# Side-chain swaps in an antibody Fv against glucose-6-phosphate isomerase

The target was a bacterial glucose-6-phosphate isomerase: MNVININNCFNNLQQDEQSDIQTLPIVEGEPSFILAALKPERKLGAHYHTKGQEIYHVLEGQGVMEIGVLEDGLVKWEESCVLNAGDVFTVPPNMVHRLANTGKASLKLVFLTSPTHLNEDRFFIH

The starting Fv, numbered sequentially along its heavy (H:) and light (L:) chains, was: VH: QVQLQQSGAELMKPGASVKISCKATGYTDDWYYIEWVKQRPGHGLEWIGEILPKFGVTHYNEKFKGKATFTADKSSNTAYMQLSSLTSEDSAVYYCARTPFTEDRYMDYWGQGTSVTVSS VL: DIKMTQSPSSMYASLGERVTITCKASQDIDGYLNWFQQKPGKSPKTLIYRASRLMDGVPSRFSGSGSGQDYSLTISSLEYEDMGIYYCLQMLTNPLTFGSGTKLEIK

The predicted pose of the binder on its target:
Amino acid sequence: MNVININNCFNNLQQDEQSDIQTLPIVEGEPSFILAALKPERKLGAHYHTKGQEIYHVLEGQGVMEIGVLEDGLVKWEESCVLNAGDVFTVPPNMVHRLANTGKASLKLVFLTSPTHLNEDRFFIH
Amino acid sequence: QVQLQQSGAELMKPGASVKISCKATGYTDDWYYIEWVKQRPGHGLEWIGEILPKFGVTHYNEKFKGKATFTADKSSNTAYMQLSSLTSEDSAVYYCARTPFTEDRYMDYWGQGTSVTVSS
Amino acid sequence: DIKMTQSPSSMYASLGERVTITCKASQDIDGYLNWFQQKPGKSPKTLIYRASRLMDGVPSRFSGSGSGQDYSLTISSLEYEDMGIYYCLQMLTNPLTFGSGTKLEIK
């Protein structure tokens, strides 16, 4: 049994190639357990996935999640939610979402998601 | 160009409440904080707190929790600060200032200030 | 809270003189240091952000430097319009905190 304490992993986060979020896969599989952090005033830009849901769990900090739909190449934002430590929620497939760090400290969270959501099944809206 | 226009001076009685407005004009981005700052002679400058009007997210200096309450009307680009239970210690000039939602962290525009005088 | 210790509290200087004002934070603020100027009866005007970056429209005679806990504002050649009170501000963490100010007067 390989036990990983995620509190020791935040110094090993890697900068994402397409966004301001830093990530580290802790357990790879279906689902994968992905550790993440977003620096203050940074965003994980609007994007969606076509297959599978994502589960978000906020460990520390404060953010805002926006969720919407893509219509004719434009995002129609339908709802937003202020996120605090301890909050958990799900993003369904084909829903556009955007995360912003609205605090002065790092926003730390976990994704439970398909491993393809970090690359080939991730579509940014610009 | 970008301006922060504050409401006019207020003469108040102890125990009353006052609501100060800060209207932003001449800009195109709604990703910003409005900072609230108190200035009294002999006490320098104090940060009261901030609001992100786009989402209503607020952060307060602990010293002002219960004293100050921030709100915003996104449709009019106006932020508000309400001061409750006024005392002579609340007599000051109150400024709003804008902080863009960027990693560089700076106040780029300042309002003209609102003088609040609490008479005994 | 991060305490900002600013010095001097006031000073006199001559036209054309080089002026330096200092600000010390009670802990490392990672360069999240602003400088602003306030003239009597006027609102503040931000001069410098991130310790050393000039705001648009600020004359090049103003410069900022420092890191960690120790920061300074320099006016390379003082002009009459530079009279006023200068403040530093840390923006690393809440609550945001100001220095006590430096009143600059011309002889």

All structures and binding changes were computed from a prediction of each variant's interface, and none was measured.

1. The first mutant combined H:tyrosine 33 to phenylalanine, H:arginine 105 to tyrosine and L:leucine 92 to tryptophan. The old residues, respectively, hydrogen-bonded to the target's Thr102 backbone, paired with its Glu41 and grazed its Lys104. Predicted affinity came out far behind that of the starting design, the initial reference. No reliable binding geometry emerged, so contacts could not explain the loss.

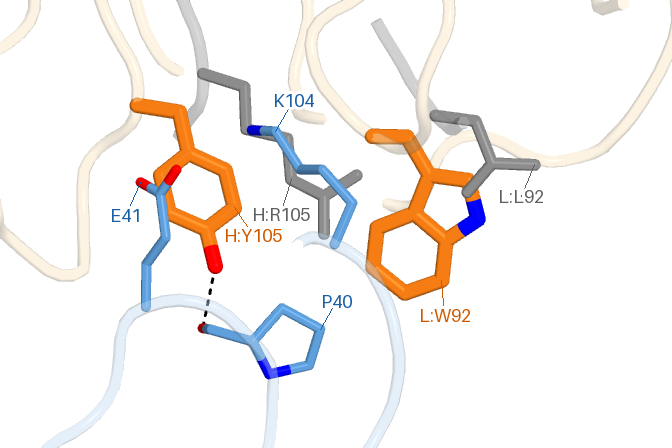
H:arginine 105 to tyrosine and L:leucine 92 to tryptophan near target Pro40, Glu41 and Lys104, with old side chains gray, new ones orange and target residues blue. The close-ups each come from a single predicted structure, whose polar contacts are dashed; the text follows the consensus of the predictions, so the two can differ.

2. This mutant took H:lysine 54 to tyrosine, H:glutamate 103 to glutamine and H:arginine 105 to histidine. H:Lys54 had sat near like-charged target Arg98, while the others formed salt bridges with target Arg42 and Glu41. The set amounted to a large downgrade in predicted binding. The Fv could not be placed with confidence, leaving the cause open.

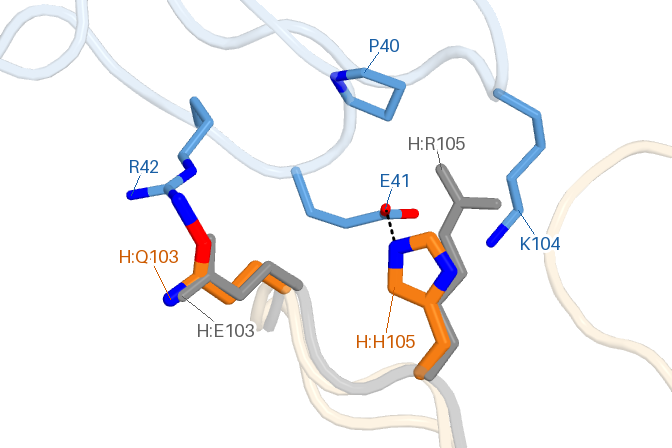
H:glutamate 103 to glutamine and H:arginine 105 to histidine, with target Glu41 and Arg42.

3. The swaps were H:tyrosine 33 to phenylalanine, H:phenylalanine 101 to leucine and L:methionine 91 to arginine. H:Tyr33 had bonded to the target's Thr102 backbone, H:Phe101 had rested against its Glu41, Lys43 and Thr102, and L:Met91 had brushed its Lys104. On this prediction, the swaps made binding stronger, and the mutant became the reference. L:Arg91 formed a salt bridge with target Glu41 and a backbone hydrogen bond with target Lys104, despite that lysine's like charge. H:Phe33 lay against target Thr102, and H:Leu101 made only light contact. Elsewhere, H:Asp30 paired with target Arg98, while H:Glu50 lost its bridge to target Lys104. The new polar contacts may have outweighed the losses, though no swap was isolated.

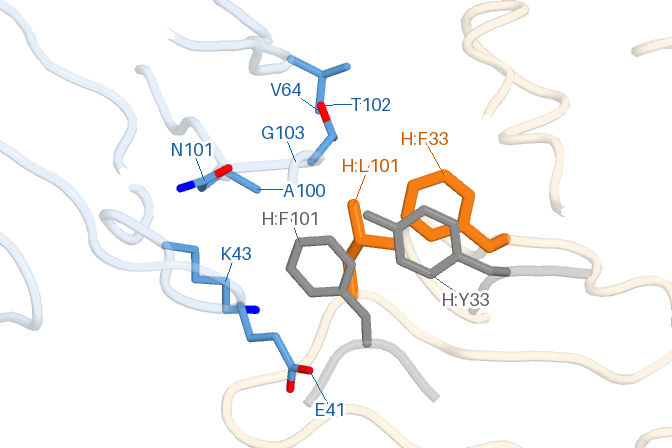
H:phenylalanine 101 to leucine and H:tyrosine 33 to phenylalanine, with target Glu41, Lys43, Ala100 and Thr102.

4. H:leucine 52 to tyrosine was paired with H:leucine 101 to arginine. H:Leu52 had contacted target Val64, and H:Leu101 had skimmed target Lys43, Ala100 and Thr102. The resulting binder was predicted to grip far less firmly than the reference. It had no dependable placement, perhaps because of added bulk beside target Val64 or positive charge near target Lys43.

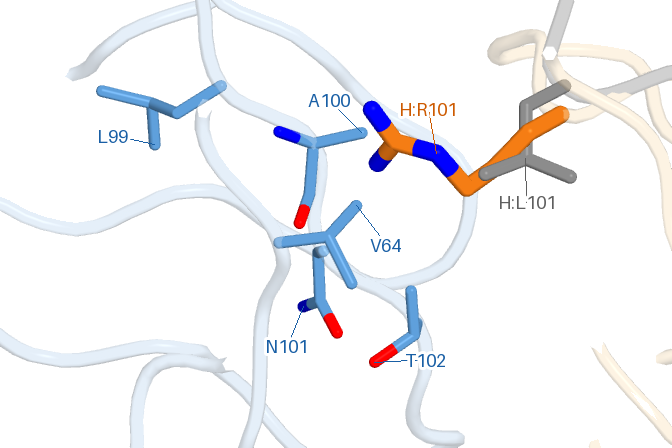
H:leucine 101 to arginine, overlaid on the reference pose, with target Val64, Ala100 and Thr102.

5. H:phenylalanine 55 to tyrosine accompanied L:leucine 96 to proline. The phenylalanine had covered target Val64, Ser80, Cys81 and Val82, and the leucine had just reached target Lys104. With these swaps, the modelled binder appeared to bind far less tightly. Its position was uncertain. A hydroxyl may have suited the largely nonpolar patch poorly, or proline may have distorted the light-chain loop.

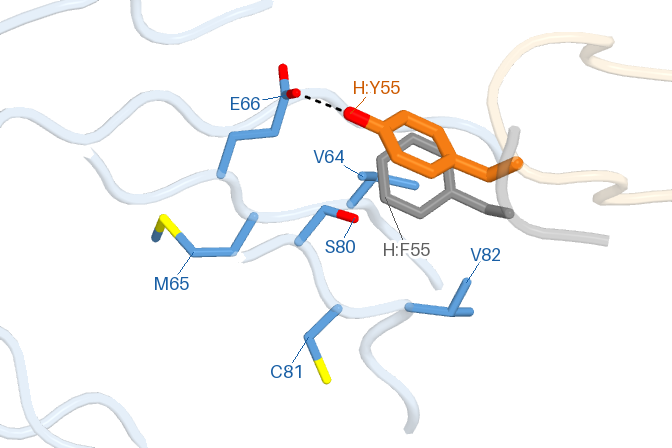
H:phenylalanine 55 to tyrosine, with target Val64, Ser80, Cys81 and Val82.

6. This mutant carried H:arginine 105 to tyrosine and L:methionine 55 to leucine. H:Arg105 had leaned on target Glu41 and bonded to the target's Asn101 backbone, whereas L:Met55 had no persistent target contact. Predicted affinity came out far ahead, and the mutant became the reference. H:Tyr105 kept both contacts and also lay against target Arg42, hydrogen-bonding to its backbone. L:Tyr32 gained a bond to the target's Pro40 backbone, H:Leu101 settled onto target Ala100, and H:Asp29 replaced H:Asp30 as the partner of target Arg98. H:Glu103 lost its bridge to target Arg42. A neutral ring plausibly fitted beside that arginine better than another positive charge, although the two swaps were not separated.

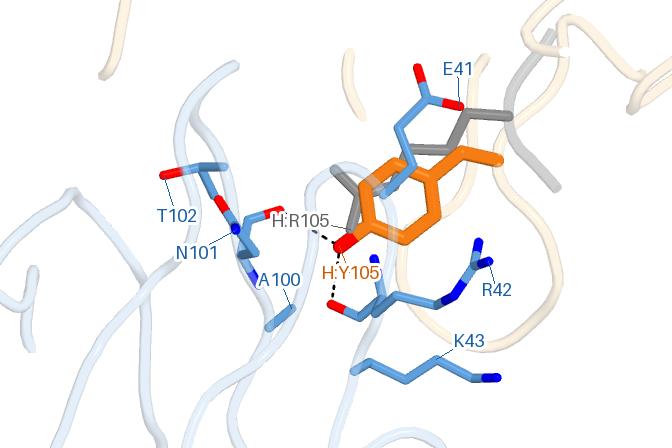
H:arginine 105 to tyrosine, with target Glu41, Arg42 and Asn101.

7. The swaps were H:lysine 54 to tyrosine and L:arginine 91 to histidine. In the reference, the old residues formed salt bridges with target Glu66 and Glu41, respectively. The pair represented a large downgrade in computed binding. No trustworthy complex emerged, possibly because two acidic target residues lost their positive partners.

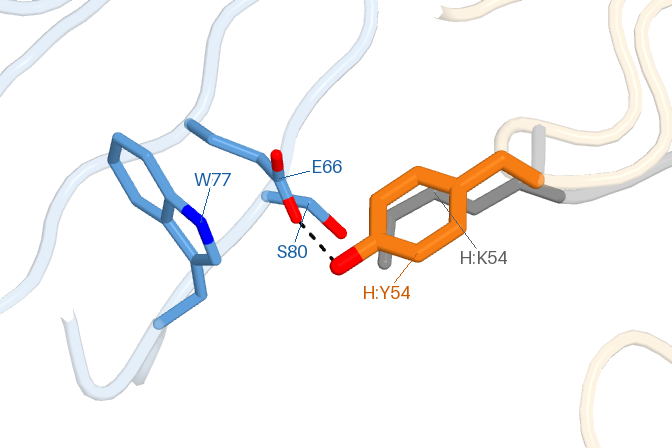
H:lysine 54 to tyrosine, with target Glu66, Trp77 and Ser80.

8. This mutant combined H:leucine 52 to isoleucine, H:glutamate 103 to lysine and L:tyrosine 32 to aspartate. The old residues had, in turn, contacted target Val64, grazed target Lys43, and engaged target Pro40 and Glu41. On this prediction, binding became much weaker. H:Ile52 shifted to target Thr102, neither new charged residue held a contact, and hydrogen bonds to target Gln62 and Arg42 disappeared. Repulsion may have contributed, with aspartate introduced near target Glu41 and lysine near target Lys43.

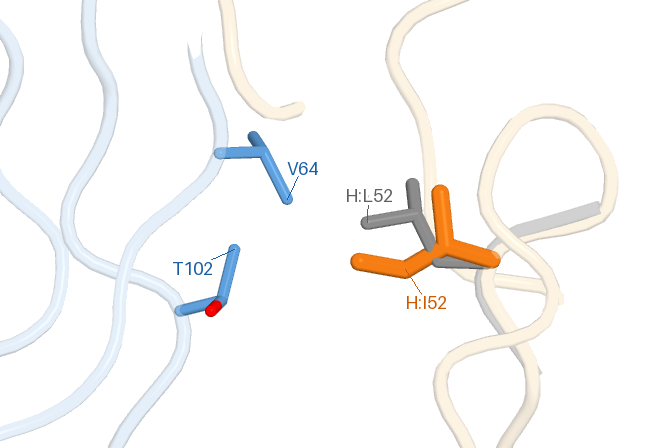
H:leucine 52 to isoleucine, with target Val64 and Thr102.

9. H:aspartate 29 to tyrosine came with H:phenylalanine 55 to threonine. The aspartate had paired with target Arg98, and the ring had covered the patch around target Val64 and Val82. The swaps yielded a binder expected to grip far less firmly. Its geometry was unresolved, but losing either the salt bridge or the broad nonpolar contact could have been responsible.

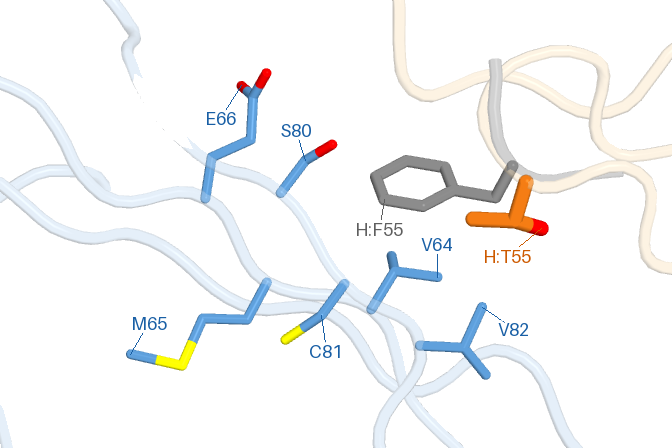
H:phenylalanine 55 to threonine, overlaid on the reference pose, with target Val64 and Val82.

10. This mutant took H:histidine 59 to leucine and L:leucine 92 to tryptophan. H:His59 had hydrogen-bonded to target Gln62, and L:Leu92 had brushed target Lys104. The modelled binder appeared to bind less tightly than the reference. H:Leu59 met target Lys104, L:Trp92 met target Pro40, and salt bridges formed to target Lys39 and Lys104. These gains apparently did not offset losing the histidine's hydrogen bond and the backbone bond between L:Arg91 and target Lys104.

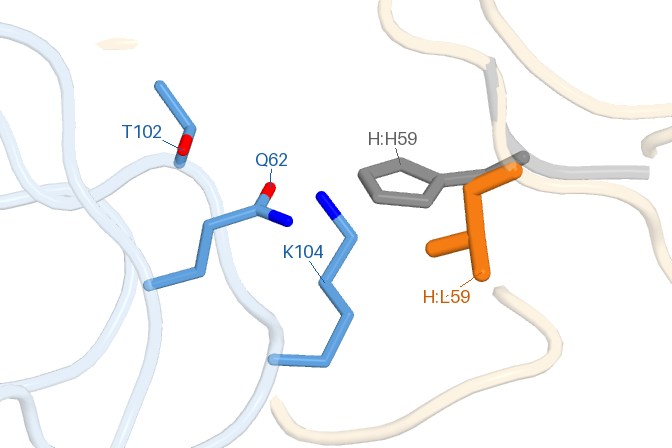
H:histidine 59 to leucine, with target Gln62, Thr102 and Lys104.

11. The swaps were H:aspartate 30 to glutamine and L:tyrosine 32 to alanine. H:Asp30 had sat near like-charged target Glu66, while L:Tyr32 had bonded to the target's Pro40 backbone and rested on its Glu41. Predicted affinity came out about even, and the reference was retained. Neither new residue kept a stable contact. Either the tyrosine's contacts were dispensable, or relief of charge repulsion balanced their loss.

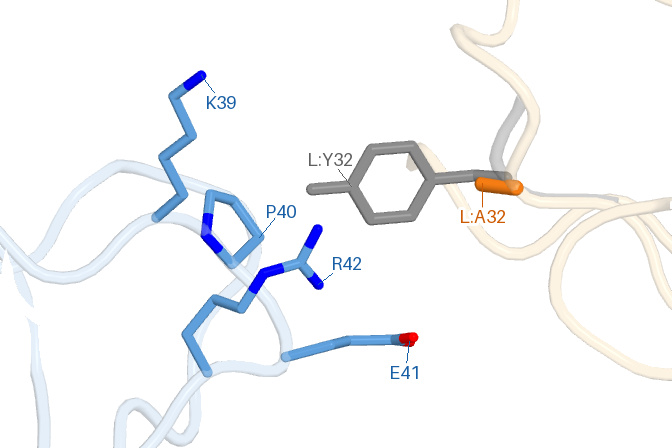
L:tyrosine 32 to alanine, with target Pro40 and Glu41.

12. This mutant combined H:phenylalanine 33 to leucine, H:leucine 52 to phenylalanine and H:phenylalanine 55 to proline. The old side chains had lain against target Thr102, Val64 and the Val64/Val82 patch, respectively. The set was a large downgrade to predicted binding. The Fv adopted a different pose, with H:Phe52 on target Asn12 and Leu24 and H:Pro55 on target Gln14. The reshaped nonpolar surface probably no longer matched the original site.

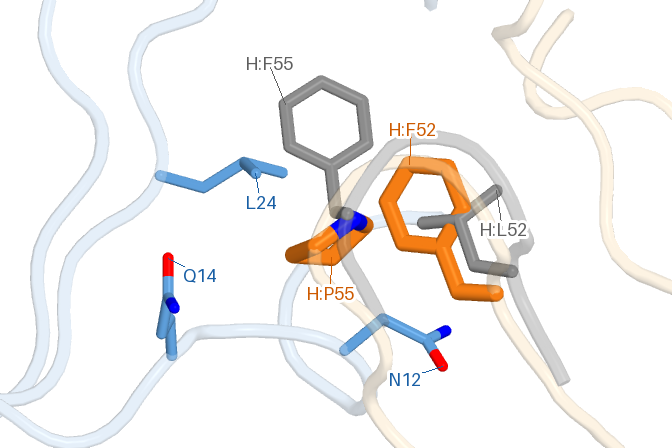
H:phenylalanine 55 to proline and H:leucine 52 to phenylalanine, with the reference overlaid on the mutant's pose near target Asn12, Gln14 and Leu24.

13. H:lysine 54 to histidine was paired with H:histidine 59 to glutamine. The lysine had bridged to target Glu66, and the histidine had bonded to target Gln62. By this prediction, the swaps made binding much weaker. No reliable pose was found. A mostly neutral histidine would replace lysine's charge poorly, though the other swap may also have mattered.

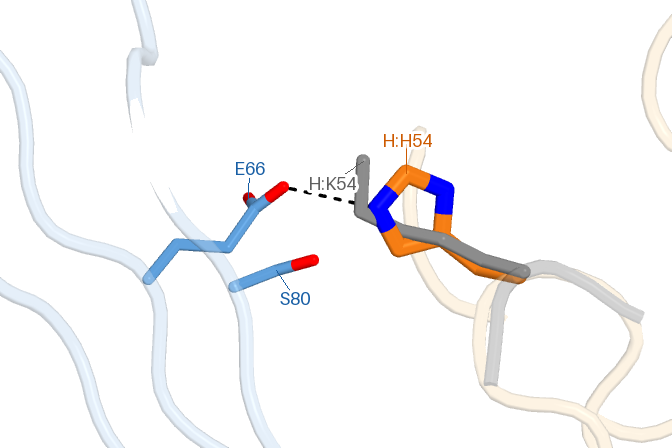
H:lysine 54 to histidine, with target Glu66 and Ser80.

14. H:lysine 54 to leucine accompanied H:leucine 101 to phenylalanine. The old residues had paired with target Glu66 and rested on target Ala100, respectively. The resulting binder was computed to grip far less firmly. It could not be positioned reliably. Because the starting design had accommodated H:Phe101, suspicion fell more on the missing lysine, without proof.

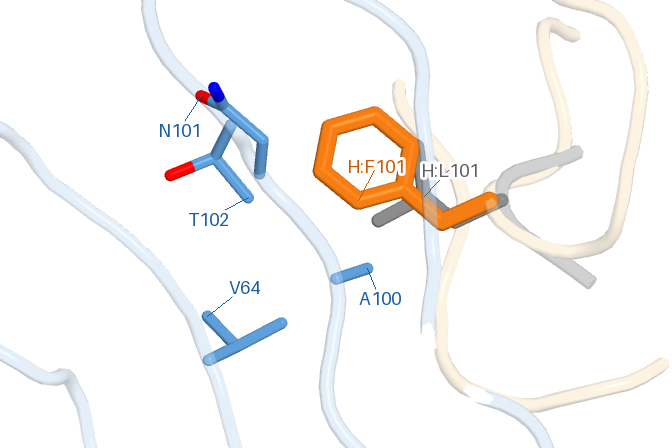
H:leucine 101 to phenylalanine, overlaid on the reference pose, with target Ala100 and Thr102.

15. The swaps were H:leucine 52 to asparagine, H:leucine 101 to threonine and L:tyrosine 32 to phenylalanine. The leucines had contacted target Val64 and Ala100, and the tyrosine target Pro40 and Glu41. The modelled binder appeared to bind far less tightly. Its placement was doubtful. Since alanine had been tolerated in place of L:Tyr32, the polar replacements for the leucines seemed the likelier cause.

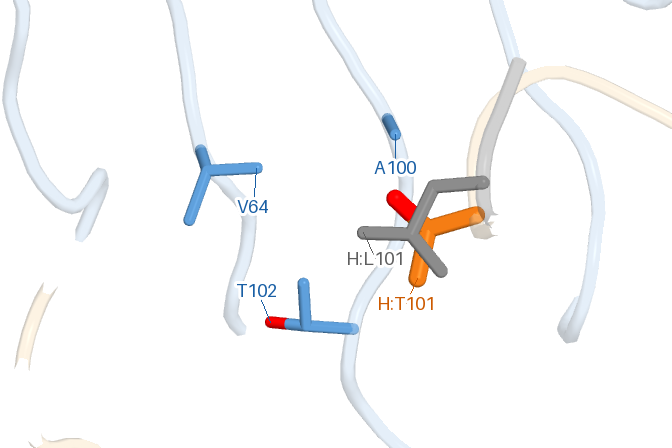
H:leucine 101 to threonine, overlaid on the reference pose, with target Val64, Ala100 and Thr102.

16. This mutant carried H:phenylalanine 55 to leucine and H:valine 57 to histidine. Both old residues had touched target Val82, and the ring also covered target Val64, Ser80 and Cys81. Predicted affinity came out far behind the reference. No dependable complex emerged, suggesting that this patch needed the flat ring, a small nonpolar neighbor, or both.

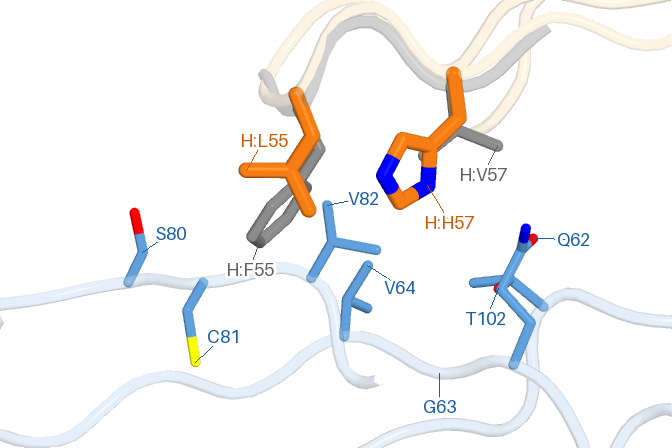
H:phenylalanine 55 to leucine and H:valine 57 to histidine, overlaid on the reference pose, with target Val64 and Val82.

17. This mutant combined H:lysine 54 to leucine, H:leucine 101 to lysine and L:tyrosine 32 to lysine. The old residues had engaged target Glu66, Ala100 and the Pro40–Glu41 pair, respectively. The set amounted to a large downgrade in expected binding. The pose was uncertain, but plausible causes included the removed salt bridge and a new charge at a nonpolar contact.

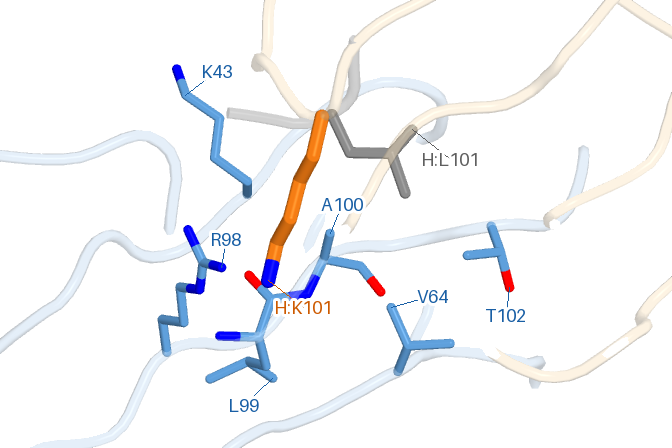
H:leucine 101 to lysine, overlaid on the reference pose, with target Lys43, Arg98 and Ala100.

Mutant 6 was the best design overall, with a confidently modelled interface and far stronger predicted binding than the start. It carried H:Phe33, H:Leu101 and L:Arg91 from mutant 3, plus H:Tyr105 and L:Leu55.

Its sequence was: VH: QVQLQQSGAELMKPGASVKISCKATGYTDDWYFIEWVKQRPGHGLEWIGEILPKFGVTHYNEKFKGKATFTADKSSNTAYMQLSSLTSEDSAVYYCARTPLTEDYYMDYWGQGTSVTVSS VL: DIKMTQSPSSMYASLGERVTITCKASQDIDGYLNWFQQKPGKSPKTLIYRASRLLDGVPSRFSGSGSGQDYSLTISSLEYEDMGIYYCLQRLTNPLTFGSGTKLEIK

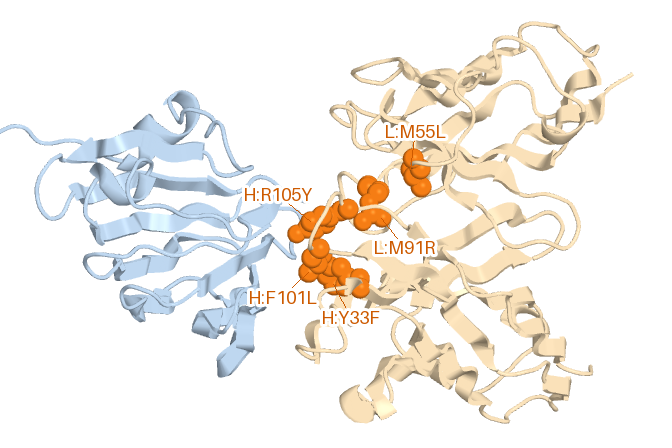
The final complex, with the target pale blue, the binder pale orange and side chains that differ from the start as orange spheres.

The predictions favored a nonpolar center. H:Leu52, H:Phe55 and H:Val57 covered the target's Val64/Val82 patch, while H:Leu101 and H:Phe33 met its Ala100 and Thr102. H:Trp31, never varied, spanned target Val64 to Glu66 and Arg98 to Ala100.

Around that center, they favored positive H:Lys54 and L:Arg91 opposite target Glu66 and Glu41, and negative H:Asp29 opposite target Arg98. Hydrogen bonds ran from H:His59 to target Gln62 and from the neutral aromatic H:Tyr105 to the target's Arg42 and Asn101 backbone. H:Asp30 and L:Tyr32 tolerated joint replacement by neutral residues.

The changes to avoid, on these predictions, were replacing H:Leu52, H:Lys54, H:Phe55 or H:His59, and putting a polar or charged residue in place of H:Leu101. Because every mutant combined swaps, these single-position preferences remained inferences.